# Tuning an antibody against a bacterial ABM domain protein

The target is a bacterial ABM domain-containing protein: MTKFALYVPLEAKPGKEKDVAAFLKSALPLVDAEPGTISWFAIQEGPSSFAIFDTFNDEAGRDAHLNGKVAAALMEKVKTGDLFAKAPQIMKLEIIASKLPK

The starting antibody Fv, with heavy (H:) and light (L:) chains numbered sequentially and target residues left unprefixed, is: VH: EVHLQQSGPELVKPGASVKMSCKTSGYENYLGSLHWMKQSHGKSLEWIGGIDDYFREITYNQKFKVRATLTVGRSSSTAYMDLRSLTSEDSAVYYCVRDQDSFSKEEFVWGAGTTVTVSS VL: DIVLTQSPGSLTVSLGQRATISCRASESLLLFGKYFLHWYQQKPGQSPKLLIYRASKLDFGIPARFNGSGSGTDFALTINPVEADDVATYFCQQGYRFRQTFGGGTKLEIK

All structures and binding outcomes here come from computation, not measurement.

## The heavy-chain loops and CDR-L3

Problem: What does H:D101S do in CDR-H3?

Solution: Predicted affinity is higher, and the mutation is kept. The aspartate lies against M75 and forms a salt bridge with K79, whereas serine has no stable contact. The contacts don't explain the gain, though burying a charge beside methionine may cost more than the bridge returns.

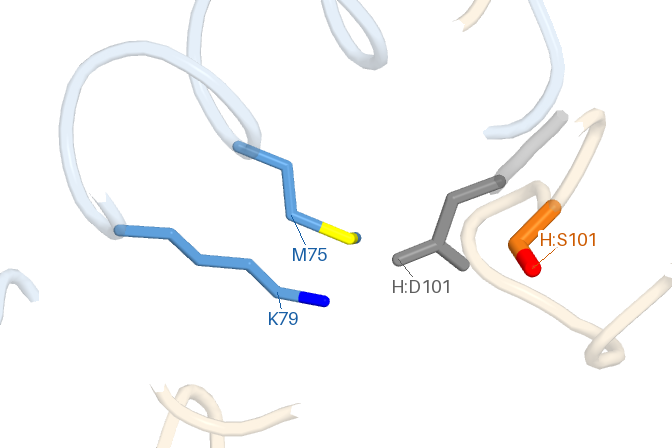
H:D101S near M75 and K79, with the old side chain gray, the new one orange and target residues blue. Here and below, any dashes link polar atoms that lie close in one sampled model; the text follows the consensus of the predictions, so the two can differ.

Problem: How do H:N29L, H:Y54T and L:Y96E fare together?

Solution: Computed binding drops sharply, with no reliable pose, and the mutant is discarded. H:Y54 normally rests on F23, L30 and A73 and hydrogen-bonds to S26 and the A27 backbone. Threonine probably cannot span that patch, but the other mutations may share the blame.

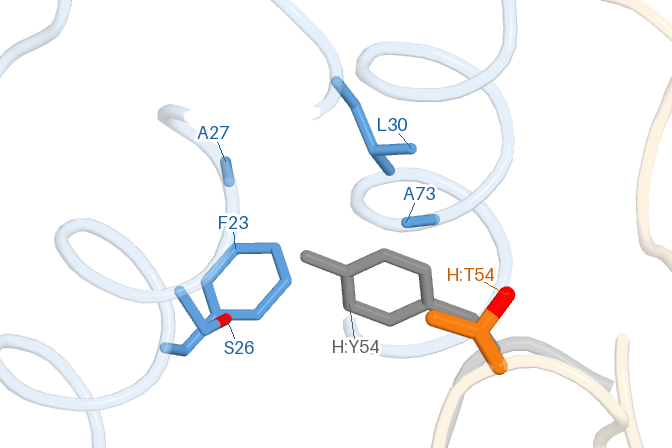
H:Y54T, overlaid on the earlier pose, with F23, S26, A27, L30 and A73.

Problem: What about H:Y30N with H:S102G?

Solution: The pair scores below the best design so far. H:30 only grazes K69 either way, while glycine gives up the serine's hydrogen bond and packing with N67, the likelier cause.

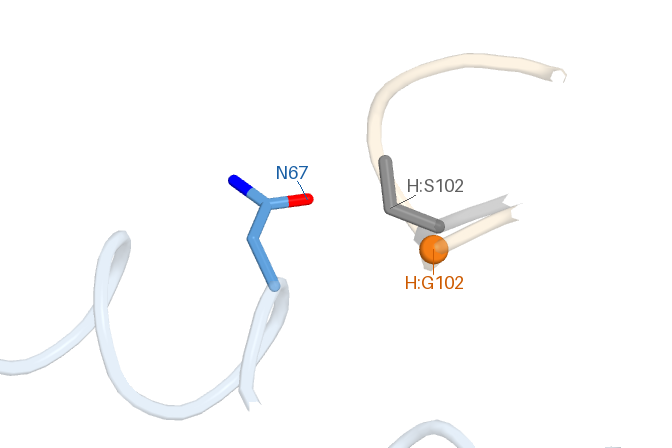
H:S102G beside N67.

Problem: How does CDR-H3 respond to H:S104I?

Solution: The mutation is predicted to be deleterious and is dropped. Serine hydrogen-bonds to N67 through both backbone and side chain, whereas isoleucine merely leans on it. This target amide seems to want a polar partner.

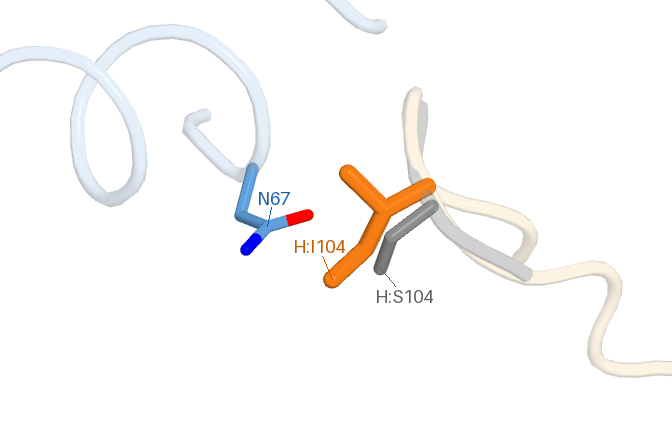
H:S104I next to N67.

Problem: What happens with two isoleucines, H:F55I and L:G95I?

Solution: This mutant scores far below the best design so far and cannot be placed with confidence. H:F55 normally presses against F23 and K77, and the L:G95 backbone bonds to K79. Lost aromatic packing or crowding near K79 could be responsible.

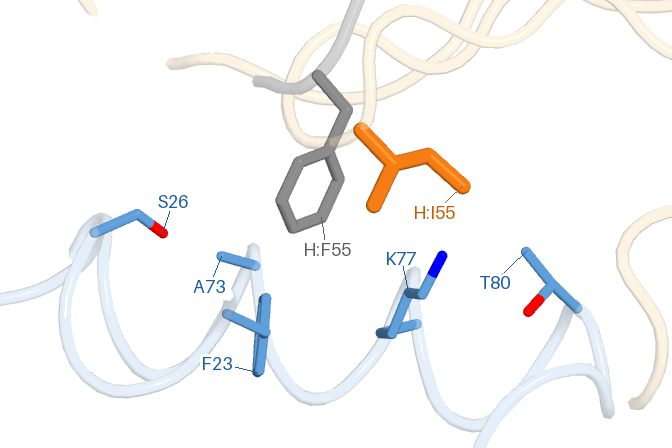
H:F55I with F23, S26, A73, K77 and T80.

Problem: Does adding a hydroxyl through H:F103Y matter?

Solution: Computed binding goes up, and the tyrosine stays. It preserves packing on L66 and I90 and the backbone bond to N67, and also reaches the strand residue K92. A polar-tipped ring plausibly suits a greasy patch bordered by lysine.

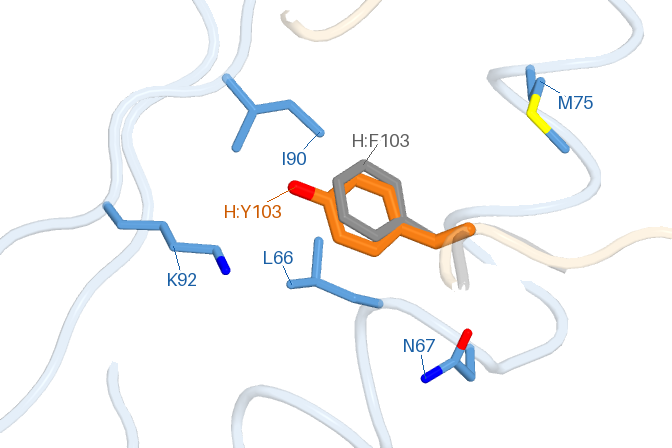
H:F103Y among L66, N67, M75, I90 and K92.

## The light-chain loops and CDR-H1

Problem: What comes of combining L:L31R, L:G33N and L:F98V?

Solution: Predicted affinity is much lower, and no trustworthy pose emerges. The original leucine touches V78 and K79, while the L:G33 and L:F98 backbones bond to Q89 and K79 respectively. Arginine might repel K79, but its effect is not isolated. None is kept.

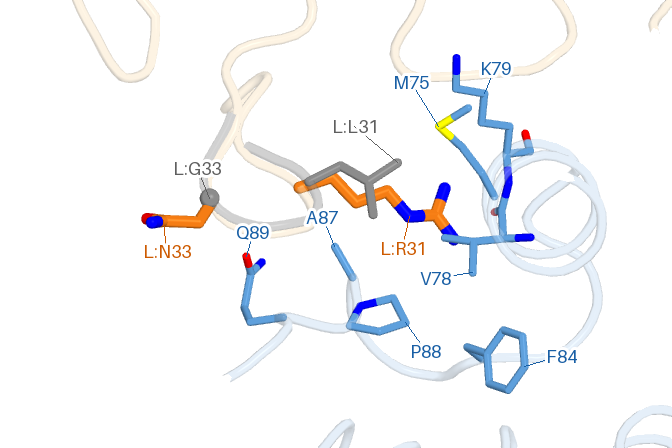
L:L31R and L:G33N, overlaid on the earlier pose, with M75, V78, K79, F84, A87, P88 and Q89.

Problem: What does removing a hydroxyl through L:Y96F do?

Solution: It is predicted to be neutral, so tyrosine remains. Either ring sits against the loop residue A87, suggesting that the hydroxyl adds little.

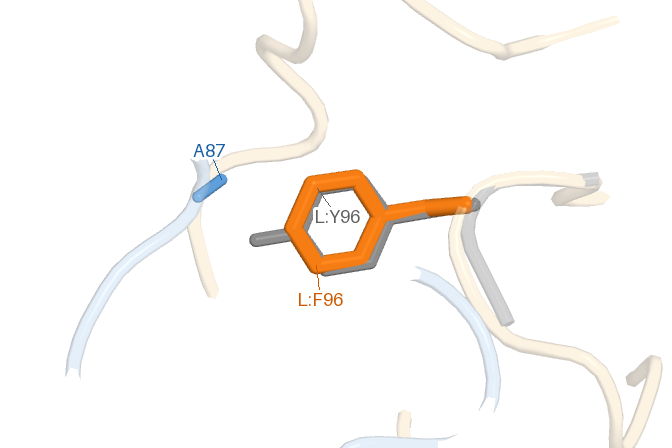
L:Y96F beside A87.

Problem: How does the mutant with H:L31M, H:S102N and L:G33Q compare?

Solution: It scores above the best design so far and replaces it. Glutamine keeps the backbone bond to Q89, adds packing on Q89 and I90, and hydrogen-bonds to the I90 backbone. H:M31 loses touch with K69, and H:N102 meets N67 without the serine's hydrogen bond. The new contacts center on CDR-L1, but credit belongs to the trio.

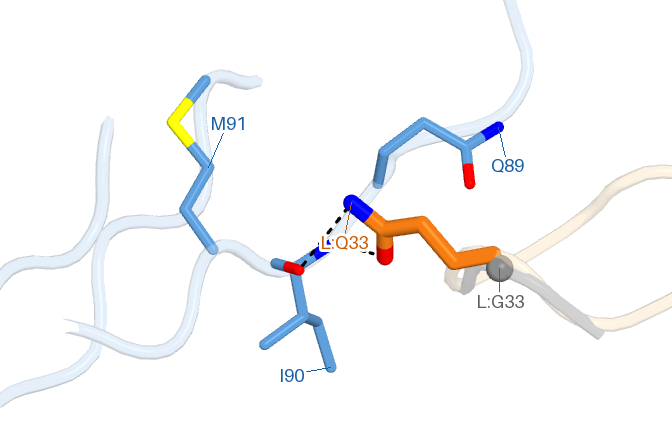
L:G33Q with Q89, I90 and M91.

Problem: Where do H:S33V, L:F36M and L:F98Y lead?

Solution: Computed binding goes down, and all three are set aside. Valine adds packing on E76 and tyrosine on K79, but methionine hardly reaches K79, where L:F36 covered both it and M75. Losing that ring, or putting a nonpolar group against E76, may outweigh the additions.

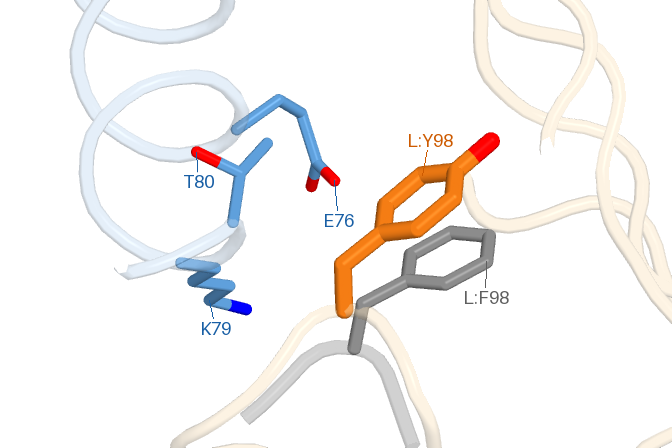
L:F98Y near E76, K79 and T80.

Problem: What is the effect of H:M31I plus L:G95D?

Solution: Predicted affinity is about the same, and neither is adopted. Isoleucine gains packing on K69, A72 and A73, while aspartate adds a salt bridge to the existing backbone bond with K79. These extra contacts don't explain the flat result.

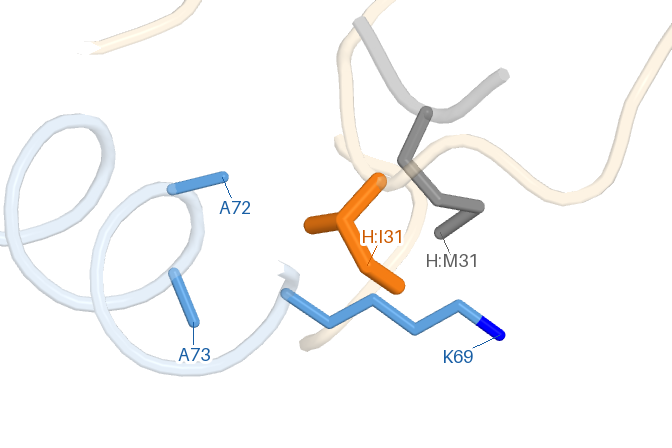
H:M31I with K69, A72 and A73.

## Around N67 and K69

Problem: How does H:S104I behave now that its neighbors have changed?

Solution: Predicted affinity is again lower, so serine stays. Both of its hydrogen bonds to N67 give way to simple packing, and H:Y103 also loses its backbone bond to that residue.

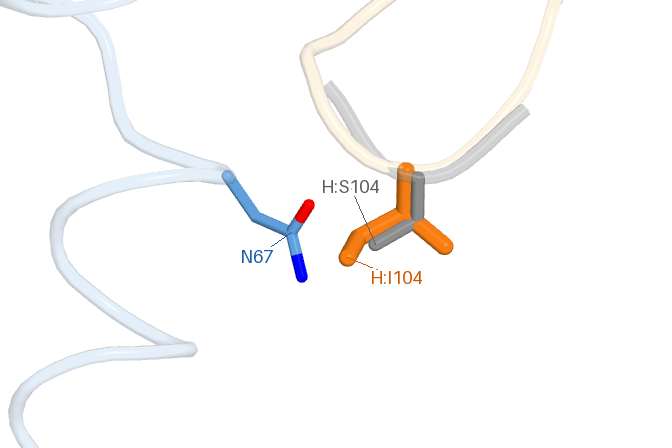
H:S104I alongside N67.

Problem: What does a negative charge from H:N29D do in CDR-H1?

Solution: Computed binding is essentially unchanged, and asparagine is retained. It only brushes K69, and aspartate finds no lasting partner, as might be expected at the rim of an interface.

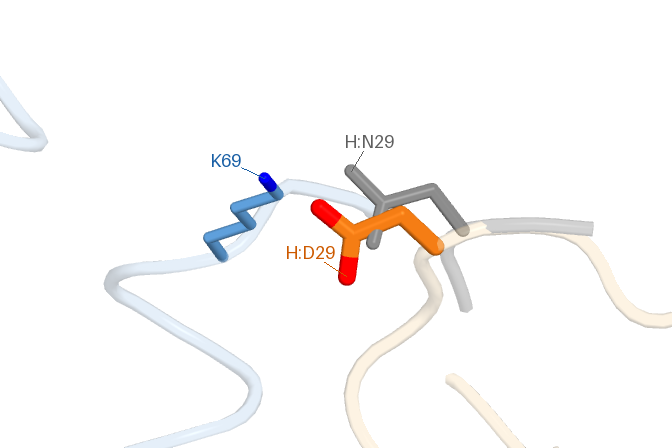
H:N29D near K69.

Problem: What follows from H:N102F in CDR-H3?

Solution: The mutation is predicted to be strongly deleterious and is rejected. Asparagine sits against N67, but the ring settles on A71 and M75 instead. Together with the glycine mutant, this suggests that H:102 needs a modest polar side chain that stays with N67.

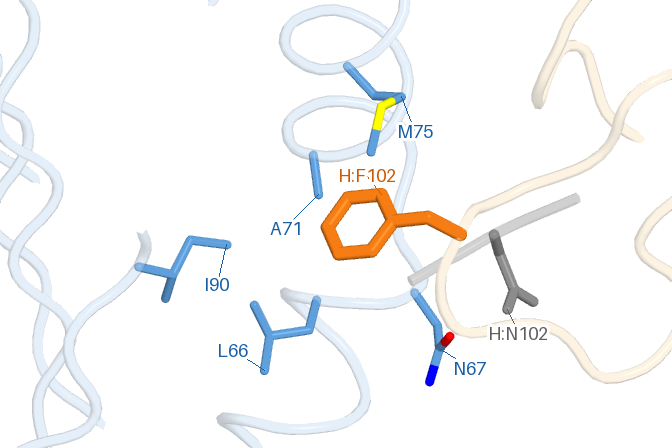
H:N102F among L66, N67, A71, M75 and I90.

## Along the helix from A72 to K79

Problem: How do L:L30M and L:F32W play out in CDR-L1?

Solution: The pair is predicted to be beneficial and is carried forward. Tryptophan retains M75 and I90, trades packing on L74 and P88 for V78, and hydrogen-bonds to the P88 backbone through its side chain. CDR-L1 loses contacts with Q89, including that of L:L30, while H:S33 gains a bond to E76 and H:Y54 engages F23 and S26. The indole's size and NH donor may suit this patch, though neither mutation is tested alone.

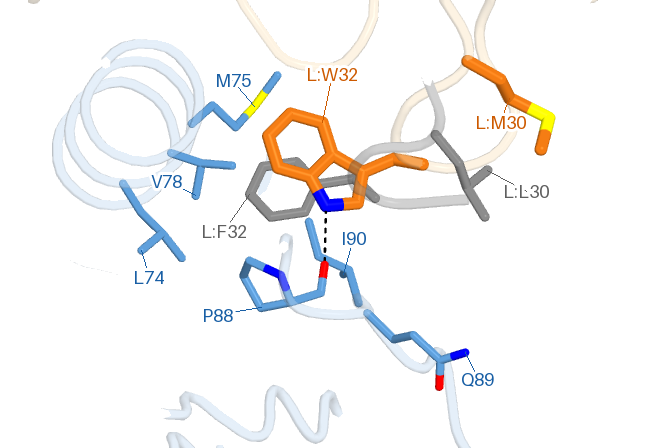
L:F32W and L:L30M with L74, M75, V78, P88, Q89 and I90.

Problem: What if H:M31I accompanies H:S104I?

Solution: Computed binding falls steeply, and both are dropped. H:I31 extends packing from K69 to A72 and A73, but H:I104 again forfeits the N67 hydrogen bonds. That probably contributes, although the contacts don't clearly explain the larger fall.

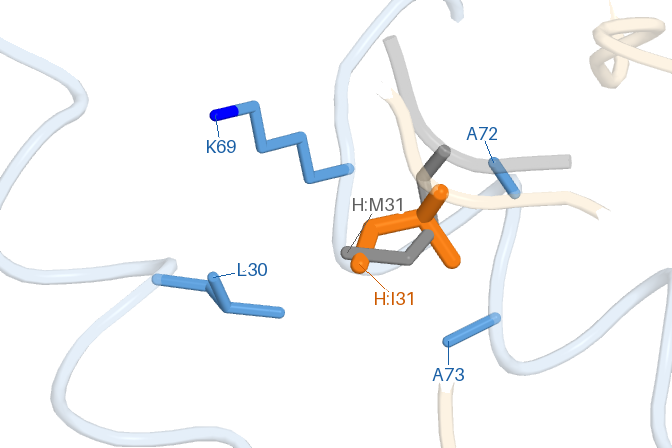
H:M31I near the target's L30, K69, A72 and A73.

Problem: What does H:S33V do alone?

Solution: Predicted affinity is far lower, so serine is kept. Valine touches E76 but cannot replace the hydrogen bond to it, and H:Y54 loses contacts with F23, S26 and A27. A branched, nonpolar group appears to suit this carboxylate poorly and may disturb neighboring CDR-H2.

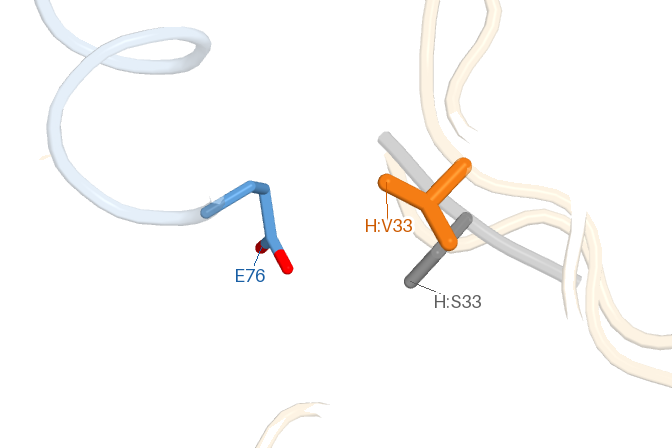
H:S33V beside E76.

Problem: How do the acidic mutations H:N29D and H:D99E combine?

Solution: The mutant scores below the best design so far. Two positions with little previous contact form salt bridges, H:D29 with K69 and H:E99 with K79. However, H:S33 loses its bond to E76, H:Y103 leaves M75, and L:L31 leaves K79. The bridges may not repay those losses.

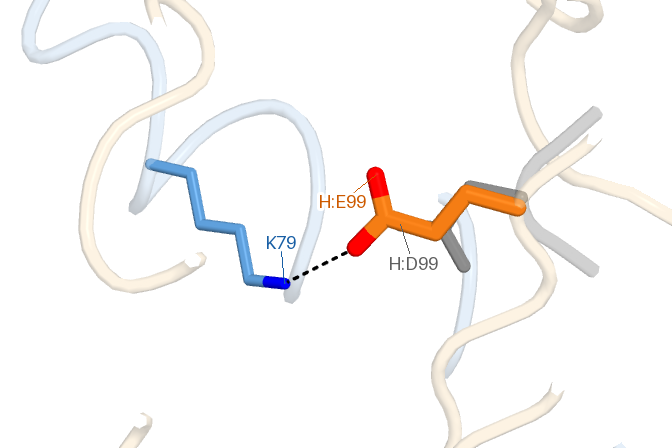
H:D99E next to K79.

## The whole interface

The overall best design carries H:L31M, H:D101S, H:S102N, H:F103Y, L:L30M, L:F32W and L:G33Q. Its predicted affinity is far higher than that of the starting design, and its interface is modelled with confidence.

Its sequence is: VH: EVHLQQSGPELVKPGASVKMSCKTSGYENYMGSLHWMKQSHGKSLEWIGGIDDYFREITYNQKFKVRATLTVGRSSSTAYMDLRSLTSEDSAVYYCVRDQSNYSKEEFVWGAGTTVTVSS VL: DIVLTQSPGSLTVSLGQRATISCRASESLMLWQKYFLHWYQQKPGQSPKLLIYRASKLDFGIPARFNGSGSGTDFALTINPVEADDVATYFCQQGYRFRQTFGGGTKLEIK

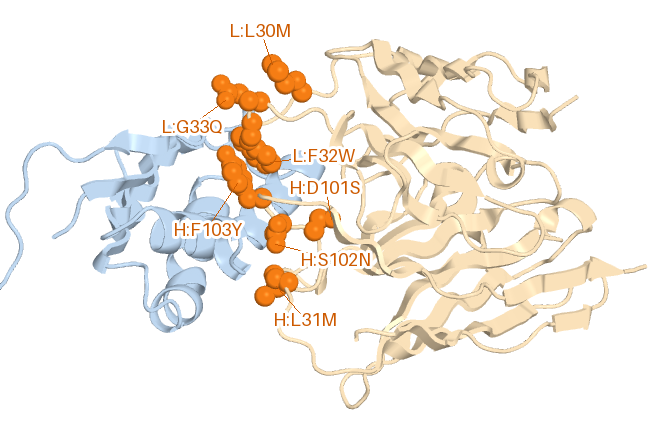
The final complex, with the target pale blue, the binder pale orange and side chains that differ from the start as orange spheres.

The predictions favor aromatic rings on the target's hydrophobic patches: H:Y54 and H:F55 around F23, H:Y103 across L66, M75 and I90 toward K92, and L:W32 on M75, V78 and I90. Of these, only H:Y103 is supported by a single mutation. K79 is held by packing from L:L31 and L:F36 and by backbone bonds from L:G95 and L:F98, while H:E57 pairs with K77.

Between the rings, the models prefer small polar side chains: serine at H:33 for E76, serine at H:104 for N67, asparagine or serine at H:102, and serine over aspartate at H:101. They argue against hydrophobic replacements at H:33, H:102 and H:104, and against counting on salt bridges to K79, since computed binding rises when one is removed and does not rise in either mutant that adds one.